Biochemist: The target is universal stress protein from Carnobacteriaceae, and the binder is an antibody Fv with a heavy chain (HC) and a light chain (LC), each numbered sequentially.
Target sequence: MTLGIQQYKHIMVAVDGSDESISALNKAIETAKRNDADLLIVHVVDNRAYTMGVASFDIEASEEETNVMNIALETYQKQAVDQGVKKVMTELVSGSPKELLAKTLPADYQIDLILCGQSGMNRMERLMMGSVSQYIIRFAPCDVLIIRSQESDIKND
Starting binder: VH: QVQLVQSGAEVKKPGASVKVSCKASGYTFTEYVMHWVRQAPGQGLEWMGFINPDSGGTNFAQIFQGRVTLTRDTSISTAYMDLNRLKSDDTAVYYCARNYDGPGGTSSNAMAVWGAGTTVTVSS VL: DIQMTQSPSSLSASVGDRVTITCQASQDIYFFVNWYQQQPGKAPKLLIYDIDTLHTGVPSRFSGSGSGTDFTFTISSLQPEDIGTYYCQQNDDGFTFGGGTKLEIK

Predicted starting complex, target first:
Amino acid sequence: MTLGIQQYKHIMVAVDGSDESISALNKAIETAKRNDADLLIVHVVDNRAYTMGVASFDIEASEEETNVMNIALETYQKQAVDQGVKKVMTELVSGSPKELLAKTLPADYQIDLILCGQSGMNRMERLMMGSVSQYIIRFAPCDVLIIRSQESDIKND
Amino acid sequence: QVQLVQSGAEVKKPGASVKVSCKASGYTFTEYVMHWVRQAPGQGLEWMGFINPDSGGTNFAQIFQGRVTLTRDTSISTAYMDLNRLKSDDTAVYYCARNYDGPGGTSSNAMAVWGAGTTVTVSS
Amino acid sequence: DIQMTQSPSSLSASVGDRVTITCQASQDIYFFVNWYQQQPGKAPKLLIYDIDTLHTGVPSRFSGSGSGTDFTFTISSLQPEDIGTYYCQQNDDGFTFGGGTKLEIK
């Protein structure tokens, strides 16, 4: 008789190109394999990151991020498939990372496990939880696994 | 008891630099981000930046970028704020403040513990 | 940058009065709002974080509420020791303080 073993069916991982997000992706791939789960790999382009005051939005910087991350998502999808995850989907969406990662995408894909990094792009802060991660922990409708930076992952010996 | 003890008052001339120290005790110094906040006479609070005392990594308010340097000495649990090219409107009380959360914290990045402040007067 | 507009800039009230201070953010800051008290001659002190969570040791007469861009700090029954300046702060993106509200006792 098996004692209530948790099995995830729909796993989502948020990626931004940082070492933390790559660690989160690797964990998500392993977890999806062990659970025979679908894997959704997501990047959110944050509209507010490119606002230059009330009058403008930096369209060129936003498009560059979109192009870079489309290529990255294709690479990550291939890596996950090559490692044995049977169903791998990607999403590149623009909007609020907090709302999309905590509410919209989990509802749309019936996500039962979210993986994300602690601090976000261009920042390897072990000591400070980023606001997106804090929001996901508080409002997500499912289990959340926060992946922290490891000193070996950032090559500080 | 958690404490932040700051260096004493400074009087400087325009164009000079100042270095304010903040010595931490009662907790593991390298586990909490340290913020720096200033307050000009009769004015409100103005966030300047923070330092991760473990990595030495920093983040600054844009208006201070290029003028402020944040450092630390982990062997004596002390954070430092250097402000250069001082002007008269840099006259203020300078505070260090420790972040609420340390490692693995999910509660807050509010500023939970404050030093008593260091008065810096810039006058000719 | 996220701006925090705090009102009123000063307030005079009697012991026992209900005091209300407001902050408006320039954009949705979700729950990332904190409140600080600075008594005359002293360093700031954290009272409330994440809209409505009282910091350890803070009396229950202090409370916070709000959502989106509009946030409120309340003292249910003003005490003599509550004199000082109160600041809201956003920490959603960066760390921006409101302009402060100086509270005096009549």
């Amino acid at each position: 008789m098996t004692l209530g073993i948790q099995q995830y069916k729909h796993i989502m991982v948020a990626v931004d190109g940082s070492d933390e997000s790559i660690s989160a992706l690797n964990k998500a791939i392993e977890t999806a394999k062990r659970n025979d789960a679908d894997l959704l790999i997501v990047h959110v382009v944050d509209n507010r990151a490119y606002t230059m005051g009330v009058a403008s939005f930096d369209i060129e910087a936003s498009e560059e991020e979109t192009n870079v991350m489309n290529i990255a998502l294709e690479t990550y999808q291939k890596q996950a498939v090559d490692q044995g995850v049977k169903k791998v989907m990607t999403e590149l969406v623009s909007g609020s990372p907090k709302e999309l990662l905590a509410k919209t995408l989990p509802a749309d894909y019936q996500i039962d496990l979210i993986l994300c990094g602690q601090s976000g792009m261009n920042r390897m802060e072990r000591l400070m939880m980023g606001s997106v991660s804090q929001y996901i922990i508080r409002f997500a409708p499912c289990d959340v696994l926060i992946i922290r930076s490891q000193e070996s992952d950032i090559k500080n010996d | 008891q958690v404490q932040l003890v700051q260096s004493g008052a400074e009087v400087k001339k325009p164009g000079a630099s100042v270095k304010v120290s903040c010595k931490a005790s009662g907790y593991t110094f390298t586990e909490y981000v340290m913020h720096w906040v200033r307050q000009a006479p009769g004015q409100g609070l103005e966030w300047m930046g923070f330092i991760n005392p473990d990595s030495g990594g920093t983040n600054f308010a844009q208006i201070f970028q290029g003028r402020v340097t944040l450092t630390r000495d982990t062997s004596i649990s002390t954070a430092y704020m250097d402000l250069n090219r001082l002007k008269s409107d840099d006259t203020a009380v300078y505070y260090c403040a420790r972040n609420y959360d340390g490692p693995g914290g999910t509660s807050s990045n509010a500023m939970a513990v404050w030093g008593a402040g260091t008065t810096v007067t810039v006058s000719s | 940058d996220i701006q925090m507009t705090q009102s009123p800039s000063s307030l005079s009230a009697s012991v026992g009065d209900r005091v209300t201070i407001t902050c408006q953010a320039s954009q949705d800051i979700y729950f990332f709002v904190n409140w600080y008290q600075q008594q005359p001659g002293k360093a700031p002190k954290l009272l409330i974080y994440d809209i409505d969570t009282l910091h350890t040791g803070v009396p229950s007469r202090f409370s916070g509420s709000g959502s989106g861009t509009d946030f409120t700090f309340t003292i249910s029954s003003l005490q003599p020791e509550d004199i000082g300046t109160y600041y809201c702060q956003q920490n959603d993106d960066g760390f921006t303080f409101g302009g402060g509200t100086k509270l005096e006792i009549k």
All the structures here are computed, and every verdict on binding is a prediction from a modeled interface score, not a measurement. Take HC F50M/T58K first. Phe50, in CDR-H2, rests against the target's Met128, while Thr58, in the same loop, has no steady contact. Is this pair expected to increase the affinity of the binder for the target?

Structural biologist: Yes, an increase is predicted, and both replacements enter the working design. Met50 now reaches target Met124 as well as Met128, and Val33 and Asn52 of HC also gain contact with Met124. Asn52 trades its hydrogen bond to the Glu125 side chain for one to that residue's backbone. Lys58 only grazes Asn122, Arg123, Met124 and Asp157. A flexible, nonpolar methionine probably suits this methionine-rich patch, though the two replacements aren't separated.

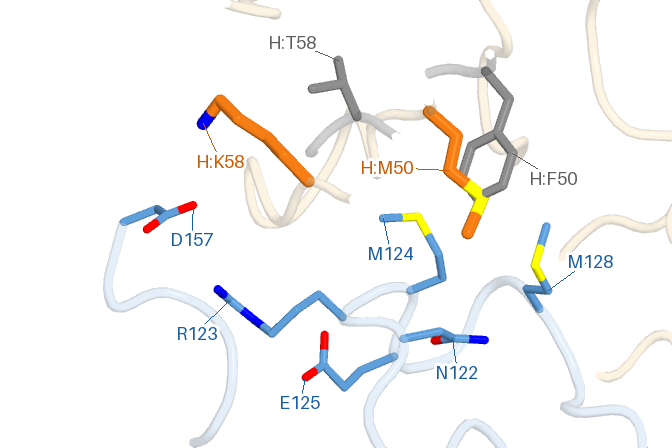
HC F50M and T58K, with the old side chains in gray, the new ones in orange and target residues Asn122, Arg123, Met124, Glu125, Met128 and Asp157 in blue. Here and below, any dashes link polar atoms that lie close in one sampled model; the text goes by what most predictions agree on, which may be fewer bonds.

Biochemist: Next, HC G56R/LC F32R. Gly56, in CDR-H2, just brushes target Asp157. Phe32, in CDR-L1, lies against Lys98, Ser131 and Gln134 of the target. Harmful or helpful to the complex?

Structural biologist: Harmful, by a wide margin, according to the prediction. The model can't place this mutant reliably, so there are no new contacts to read. Losing the aromatic ring at LC 32 is a likely contributor, but the HC change came with it. The working design stays as it was.

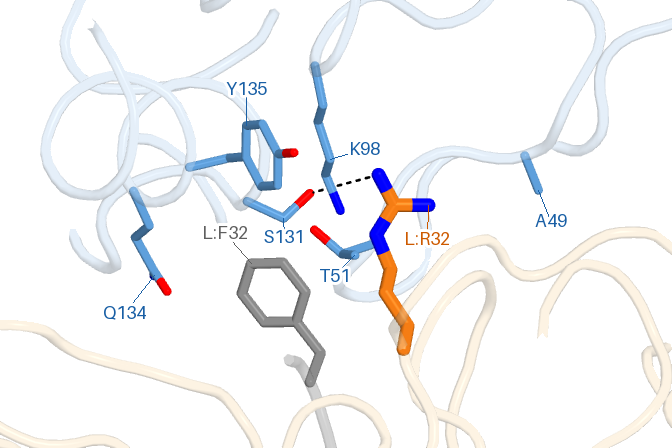
LC F32R, shown with target residues Ala49, Thr51, Lys98, Ser131, Gln134 and Tyr135.

Biochemist: Now HC S55V/LC Y30V. Ser55, in CDR-H2, touches target Ile154. Tyr30, in CDR-L1, hydrogen-bonds to Ser96 and lies against Lys98 and Tyr135. Is binding better after this, or not?

Structural biologist: Not. It's predicted to be much worse, again without a trustworthy pose, and neither change is kept. Valine has neither tyrosine's ring nor its hydroxyl, which may explain part of the loss.

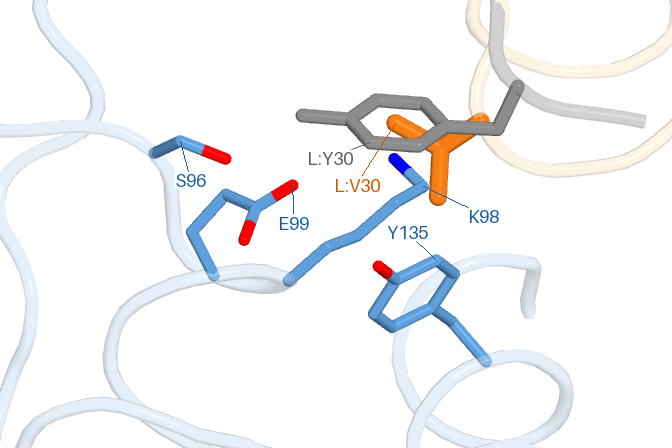
LC Y30V, laid onto the earlier design's pose, with target residues Ser96, Lys98, Glu99 and Tyr135.

Biochemist: Glutamine at the same light-chain position would keep a polar group. The mutant is HC D54W/LC Y30Q, where Asp54, in CDR-H2, sits close to the like-charged Glu151 of the target. Does it compromise recognition?

Structural biologist: Yes, recognition is predicted to be severely compromised, so the working design is unchanged. Trp54 lies against target Arg126, and Gln30 hydrogen-bonds to Lys98 while still touching Lys98 and Tyr135. But the bond to Ser96 is gone, the whole pose shifts, and LC Gln27 loses Arg48. A polar side chain without the ring may not be enough at LC 30, though Trp54 could share the blame.

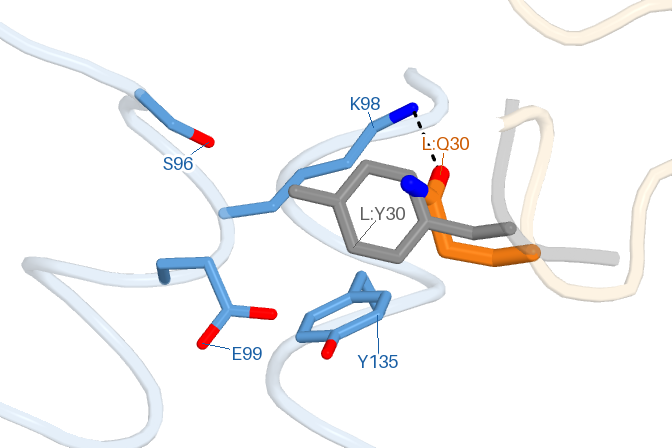
LC Y30Q, shown with target residues Ser96, Lys98, Glu99 and Tyr135.

Biochemist: HC N52D/LC F32M, then. Asn52, in CDR-H2, touches target Met124 and Leu127, and its side chain hydrogen-bonds to the Glu125 backbone. Phe32 has the contacts we discussed. Is an increase in affinity expected?

Structural biologist: No; a large decrease is predicted, and the mutant is dropped. No dependable pose comes out. Aspartate would put a negative charge near Glu125, and methionine is nonpolar but not aromatic, so either replacement could hurt.

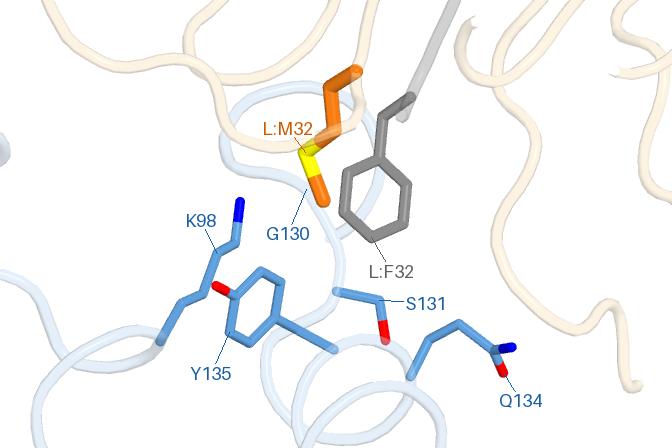
LC F32M, shown with target residues Lys98, Gly130, Ser131, Gln134 and Tyr135.

Biochemist: Two peripheral positions: HC T30I/LC N91Q. Thr30, in CDR-H1, grazes target Leu127, and Asn91, in CDR-L3, grazes Ser131. Harmful or helpful?

Structural biologist: Harmful, in the prediction, though not drastically. Neither is carried forward. Ile30 and Gln91 make the same slight contacts as before, and LC Asp92 even gains a salt bridge with target Arg48. The contacts don't explain the drop.

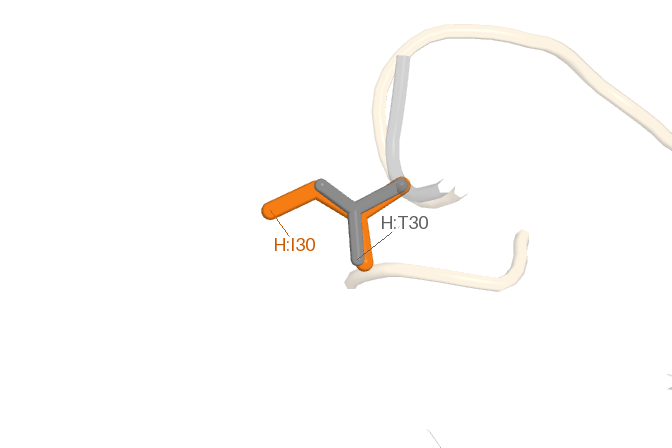
HC T30I, with no target residue close enough to be drawn.

Biochemist: HC N59T/LC F32P comes next. Asn59, in CDR-H2, lightly touches target Asn122 and Met124; Phe32 still lies against Lys98, Ser131 and Gln134. Is binding better, or not?

Structural biologist: Not. The prediction is far worse, with no reliable placement, and the working design stands. Proline, like the earlier replacements at LC 32, takes away the aromatic ring, which is the simplest reading.

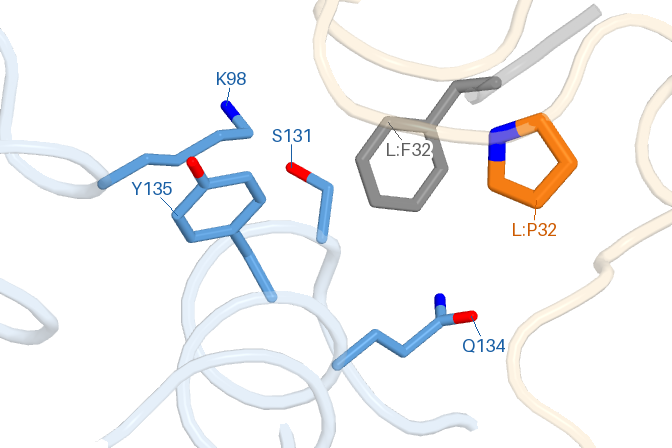
LC F32P, laid onto the earlier design's pose, with target residues Lys98, Ser131, Gln134 and Tyr135.

Biochemist: Leucine is at least a sizeable nonpolar side chain. In HC Y32L/LC F32L, the heavy-chain Tyr32, in CDR-H1, only skims target Leu127. Does this mutant compromise recognition?

Structural biologist: Yes, badly, by the prediction, and it isn't adopted. The model again has no pose worth reading. Greasiness alone may not replace the ring at LC 32, although the loss of HC Tyr32 can't be excluded as a cause.

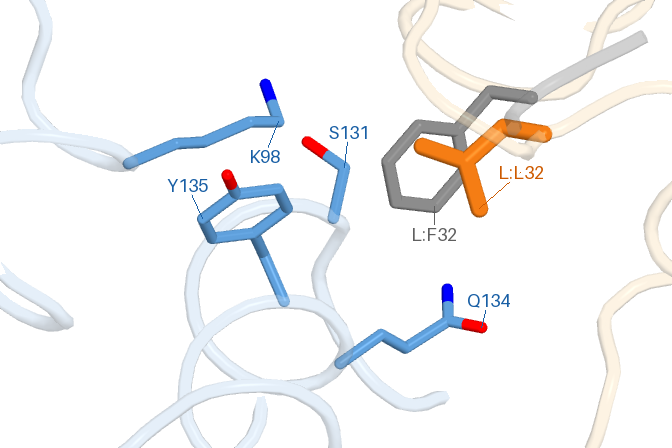
LC F32L, shown with target residues Lys98, Ser131, Gln134 and Tyr135.

Biochemist: And HC N99D/LC F32S? Asn99, in CDR-H3, slightly touches target Met128, and Phe32 has its usual three neighbors. Is affinity expected to increase?

Structural biologist: No; a large decrease is expected, and the working design holds. There is no credible pose to inspect. Serine is small and polar, so it would give up most of phenylalanine's contact surface. The part played by Asp99 is unknown.

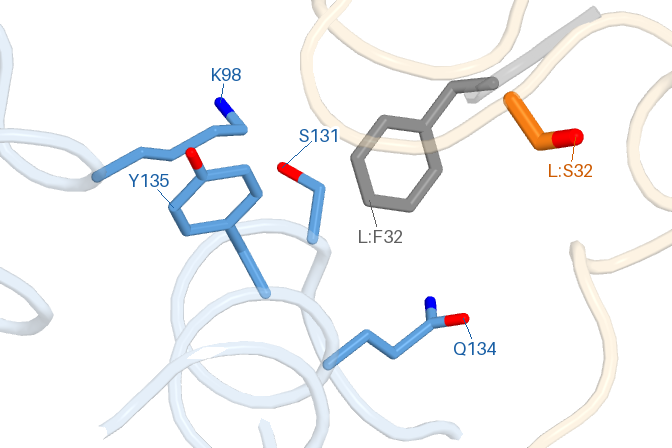
LC F32S, laid onto the earlier design's pose, with target residues Lys98, Ser131, Gln134 and Tyr135.

Biochemist: Back to HC position 50 with HC M50W/LC I51L. Met50 contacts target Met124 and Met128, while Ile51, in CDR-L2, has no steady contact. Harmful or helpful?

Structural biologist: Harmful, the prediction says, so Met50 and Ile51 stay. Trp50 touches Glu125 and Met128 but not Met124. HC Val33 and Asn52 lose Met124 too, and Asn52 loses its hydrogen bond to the Glu125 backbone. Tryptophan is probably too bulky here. Leu51 still touches nothing steadily.

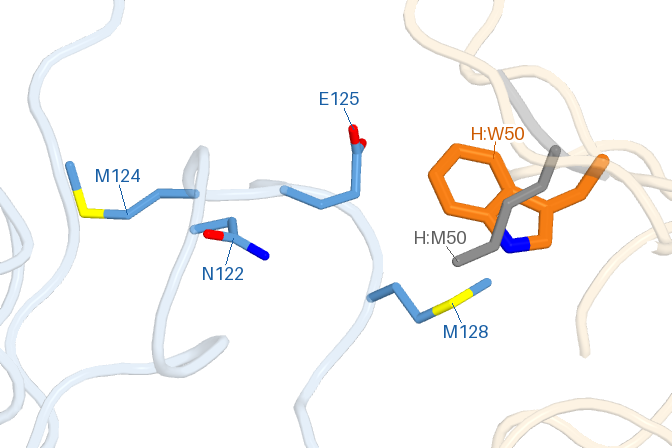
HC M50W, shown with target residues Asn122, Met124, Glu125 and Met128.

Biochemist: Now a light-chain pair, LC Y30I/D92P. Tyr30 bonds to Ser96 and lies against Lys98 and Tyr135. Asp92, in CDR-L3, forms a salt bridge with target Lys98 and hydrogen-bonds to Ser131 through both backbone and side chain. Is binding better, or not?

Structural biologist: Not. It's much worse in the prediction, with no pose to rely on, and both original residues remain. Isoleucine lacks the ring and hydroxyl, and proline lacks the charge that pairs with Lys98. Which matters more can't be told.

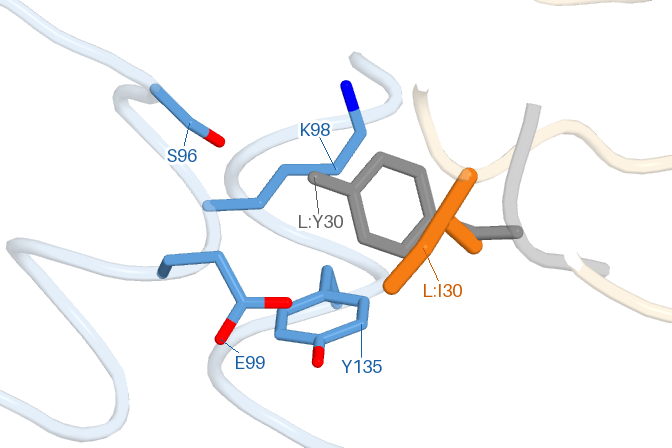
LC Y30I, laid onto the earlier design's pose, with target residues Ser96, Lys98, Glu99 and Tyr135.

Biochemist: Consider HC S107R/LC F31Y. Ser107, in CDR-H3, barely meets target Gln134. Phe31, in CDR-L1, lies against Gln134, Tyr135, Arg138 and Phe139. Does this compromise recognition?

Structural biologist: No, recognition is predicted to be essentially unaffected. With no gain, the pair isn't carried forward. Tyr31 keeps Tyr135, Arg138 and Phe139 and hydrogen-bonds to the Gln134 backbone. Arg107 still barely meets Gln134, and LC Asp92 gains a salt bridge with Arg48. Keeping an aromatic ring at LC 31 probably preserves the fit.

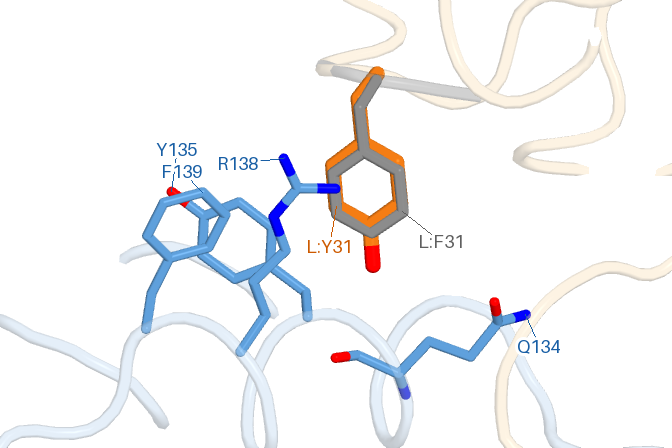
LC F31Y, shown with target residues Gln134, Tyr135, Arg138 and Phe139.

Biochemist: N52D returns with a different partner, in HC N52D/S107T. Asn52 holds the Glu125 backbone and touches Met124 and Leu127; Ser107 only grazes Gln134. Is an increase expected?

Structural biologist: No; a large decrease is predicted, and the working design is unchanged. The pose is again unreliable. A negative charge near Glu125 is the likelier problem, since position 107 has little contact to lose, but the pair doesn't prove it.

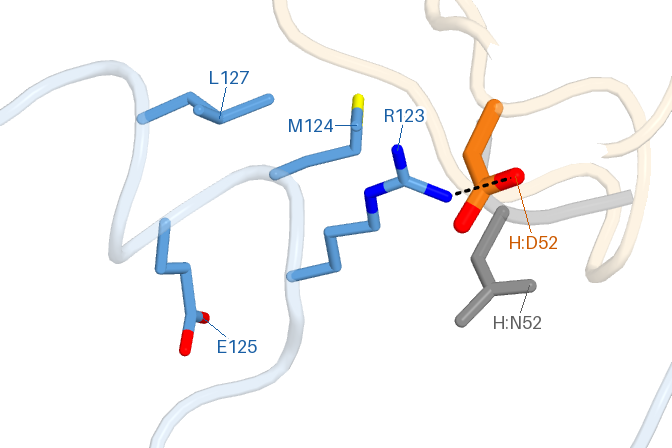
HC N52D, shown with target residues Arg123, Met124, Glu125 and Leu127.

Biochemist: HC N99D/LC D92S also revisits two positions. Asn99 skims Met128, and Asp92 has its salt bridge to Lys98 and its hydrogen bonds to Ser131. Harmful or helpful?

Structural biologist: Harmful, and strongly so in the prediction; neither is kept. No trustworthy pose emerges. Serine can't supply the negative charge that pairs with Lys98, a plausible cause, while Asp99 remains unresolved.

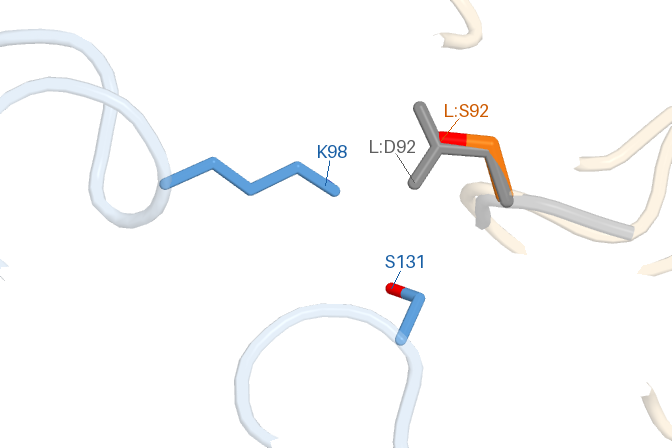
LC D92S, laid onto the earlier design's pose, with target residues Lys98 and Ser131.

Biochemist: HC T30S/P103N next. Thr30 grazes Leu127, and Pro103, in CDR-H3, lightly touches target Arg126, Leu127 and Arg148. Is binding better after these replacements, or not?

Structural biologist: Better, yes, in the prediction, and both join the working design. Asn103 lies against Leu127 and hydrogen-bonds to Arg148, while neighboring Gly104 gains a backbone-to-backbone hydrogen bond with Arg126. Ser30 touches Leu127 as slightly as threonine did. Asparagine's polar side chain probably helps, though the pair was tried only together.

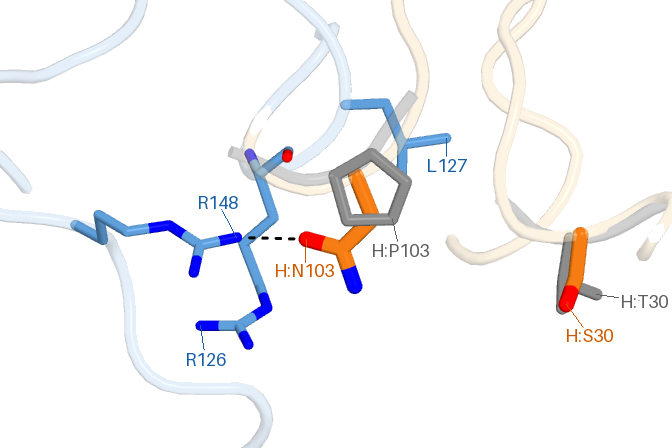
HC P103N and T30S, shown with target residues Arg126, Leu127 and Arg148.

Biochemist: Then HC S30F/N109V. Ser30 grazes Leu127. Asn109, in CDR-H3, touches target Met128, and its side chain hydrogen-bonds to the Met129 backbone. Does this mutant compromise recognition?

Structural biologist: Yes, recognition is predicted to be compromised, and the working design keeps Ser30 and Asn109. Val109 still touches Met128 but can't make the hydrogen bond, a likely cost. Asn103 also loses Leu127, and Phe30 gains nothing beyond the same slight touch.

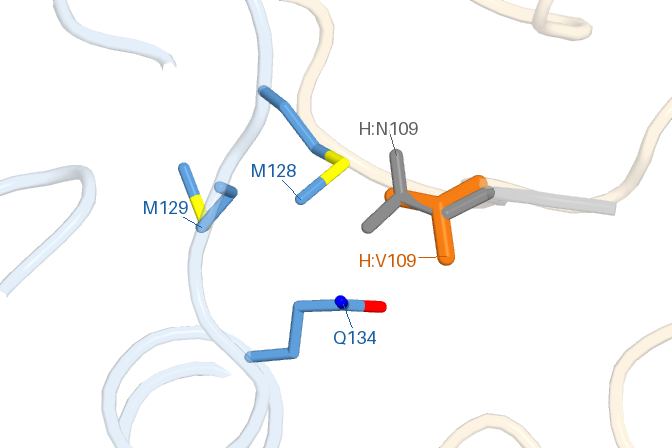
HC N109V, shown with target residues Met128, Met129 and Gln134.

Biochemist: So which design comes out on top?

Structural biologist: The one carrying HC F50M, T58K, T30S and P103N, which is predicted to bind better than the start.
Best design: VH: QVQLVQSGAEVKKPGASVKVSCKASGYTFSEYVMHWVRQAPGQGLEWMGMINPDSGGKNFAQIFQGRVTLTRDTSISTAYMDLNRLKSDDTAVYYCARNYDGNGGTSSNAMAVWGAGTTVTVSS VL: DIQMTQSPSSLSASVGDRVTITCQASQDIYFFVNWYQQQPGKAPKLLIYDIDTLHTGVPSRFSGSGSGTDFTFTISSLQPEDIGTYYCQQNDDGFTFGGGTKLEIK

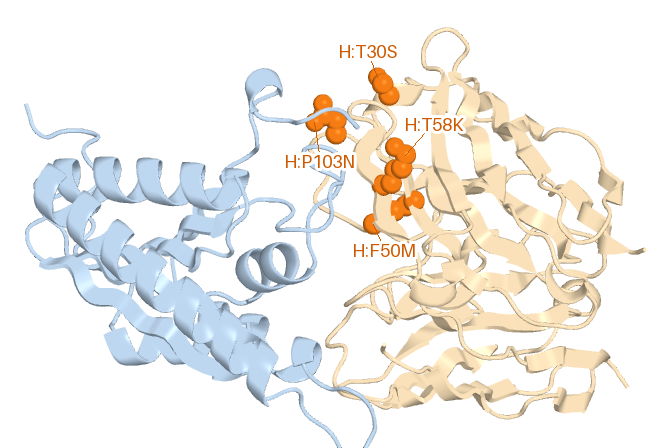
The whole final complex, with the target in pale blue, the binder in pale orange and the side chains that differ from the start as orange spheres.

Biochemist: What does this target want from a binder?

Structural biologist: The predictions favor two kinds of contact. On the heavy chain, Val33 and Met50 cover the nonpolar patch of Met124, Leu127 and Met128. Methionine at 50 looks better than phenylalanine or tryptophan, though each comparison included another replacement. Around that patch, neutral polar side chains do the work: Asn52 on the Glu125 backbone, Asn109 on the Met129 backbone and Asn103 on Arg148. Avoid aspartate at 52, which did badly with both partners, and be wary of losing the polar group at 109.

On the light chain, keep Phe32. Arginine, methionine, proline, leucine and serine all fared far worse there, always alongside a heavy-chain change, so the pattern is strong but not isolated. Position 31 seems to need an aromatic, with tyrosine about as good as phenylalanine. Tyr30 appears to need both its ring and its hydroxyl, since valine, glutamine and isoleucine all came with large losses. Asp92 should stay acidic to pair with Lys98 and, in the best design, Arg48.

Biochemist: And what stays open?

Structural biologist: The separate effects of HC T58K and T30S, and whether N99D is harmful by itself. Bulky nonpolar residues at HC 30 appeared only in weaker mutants, but the contacts don't show why.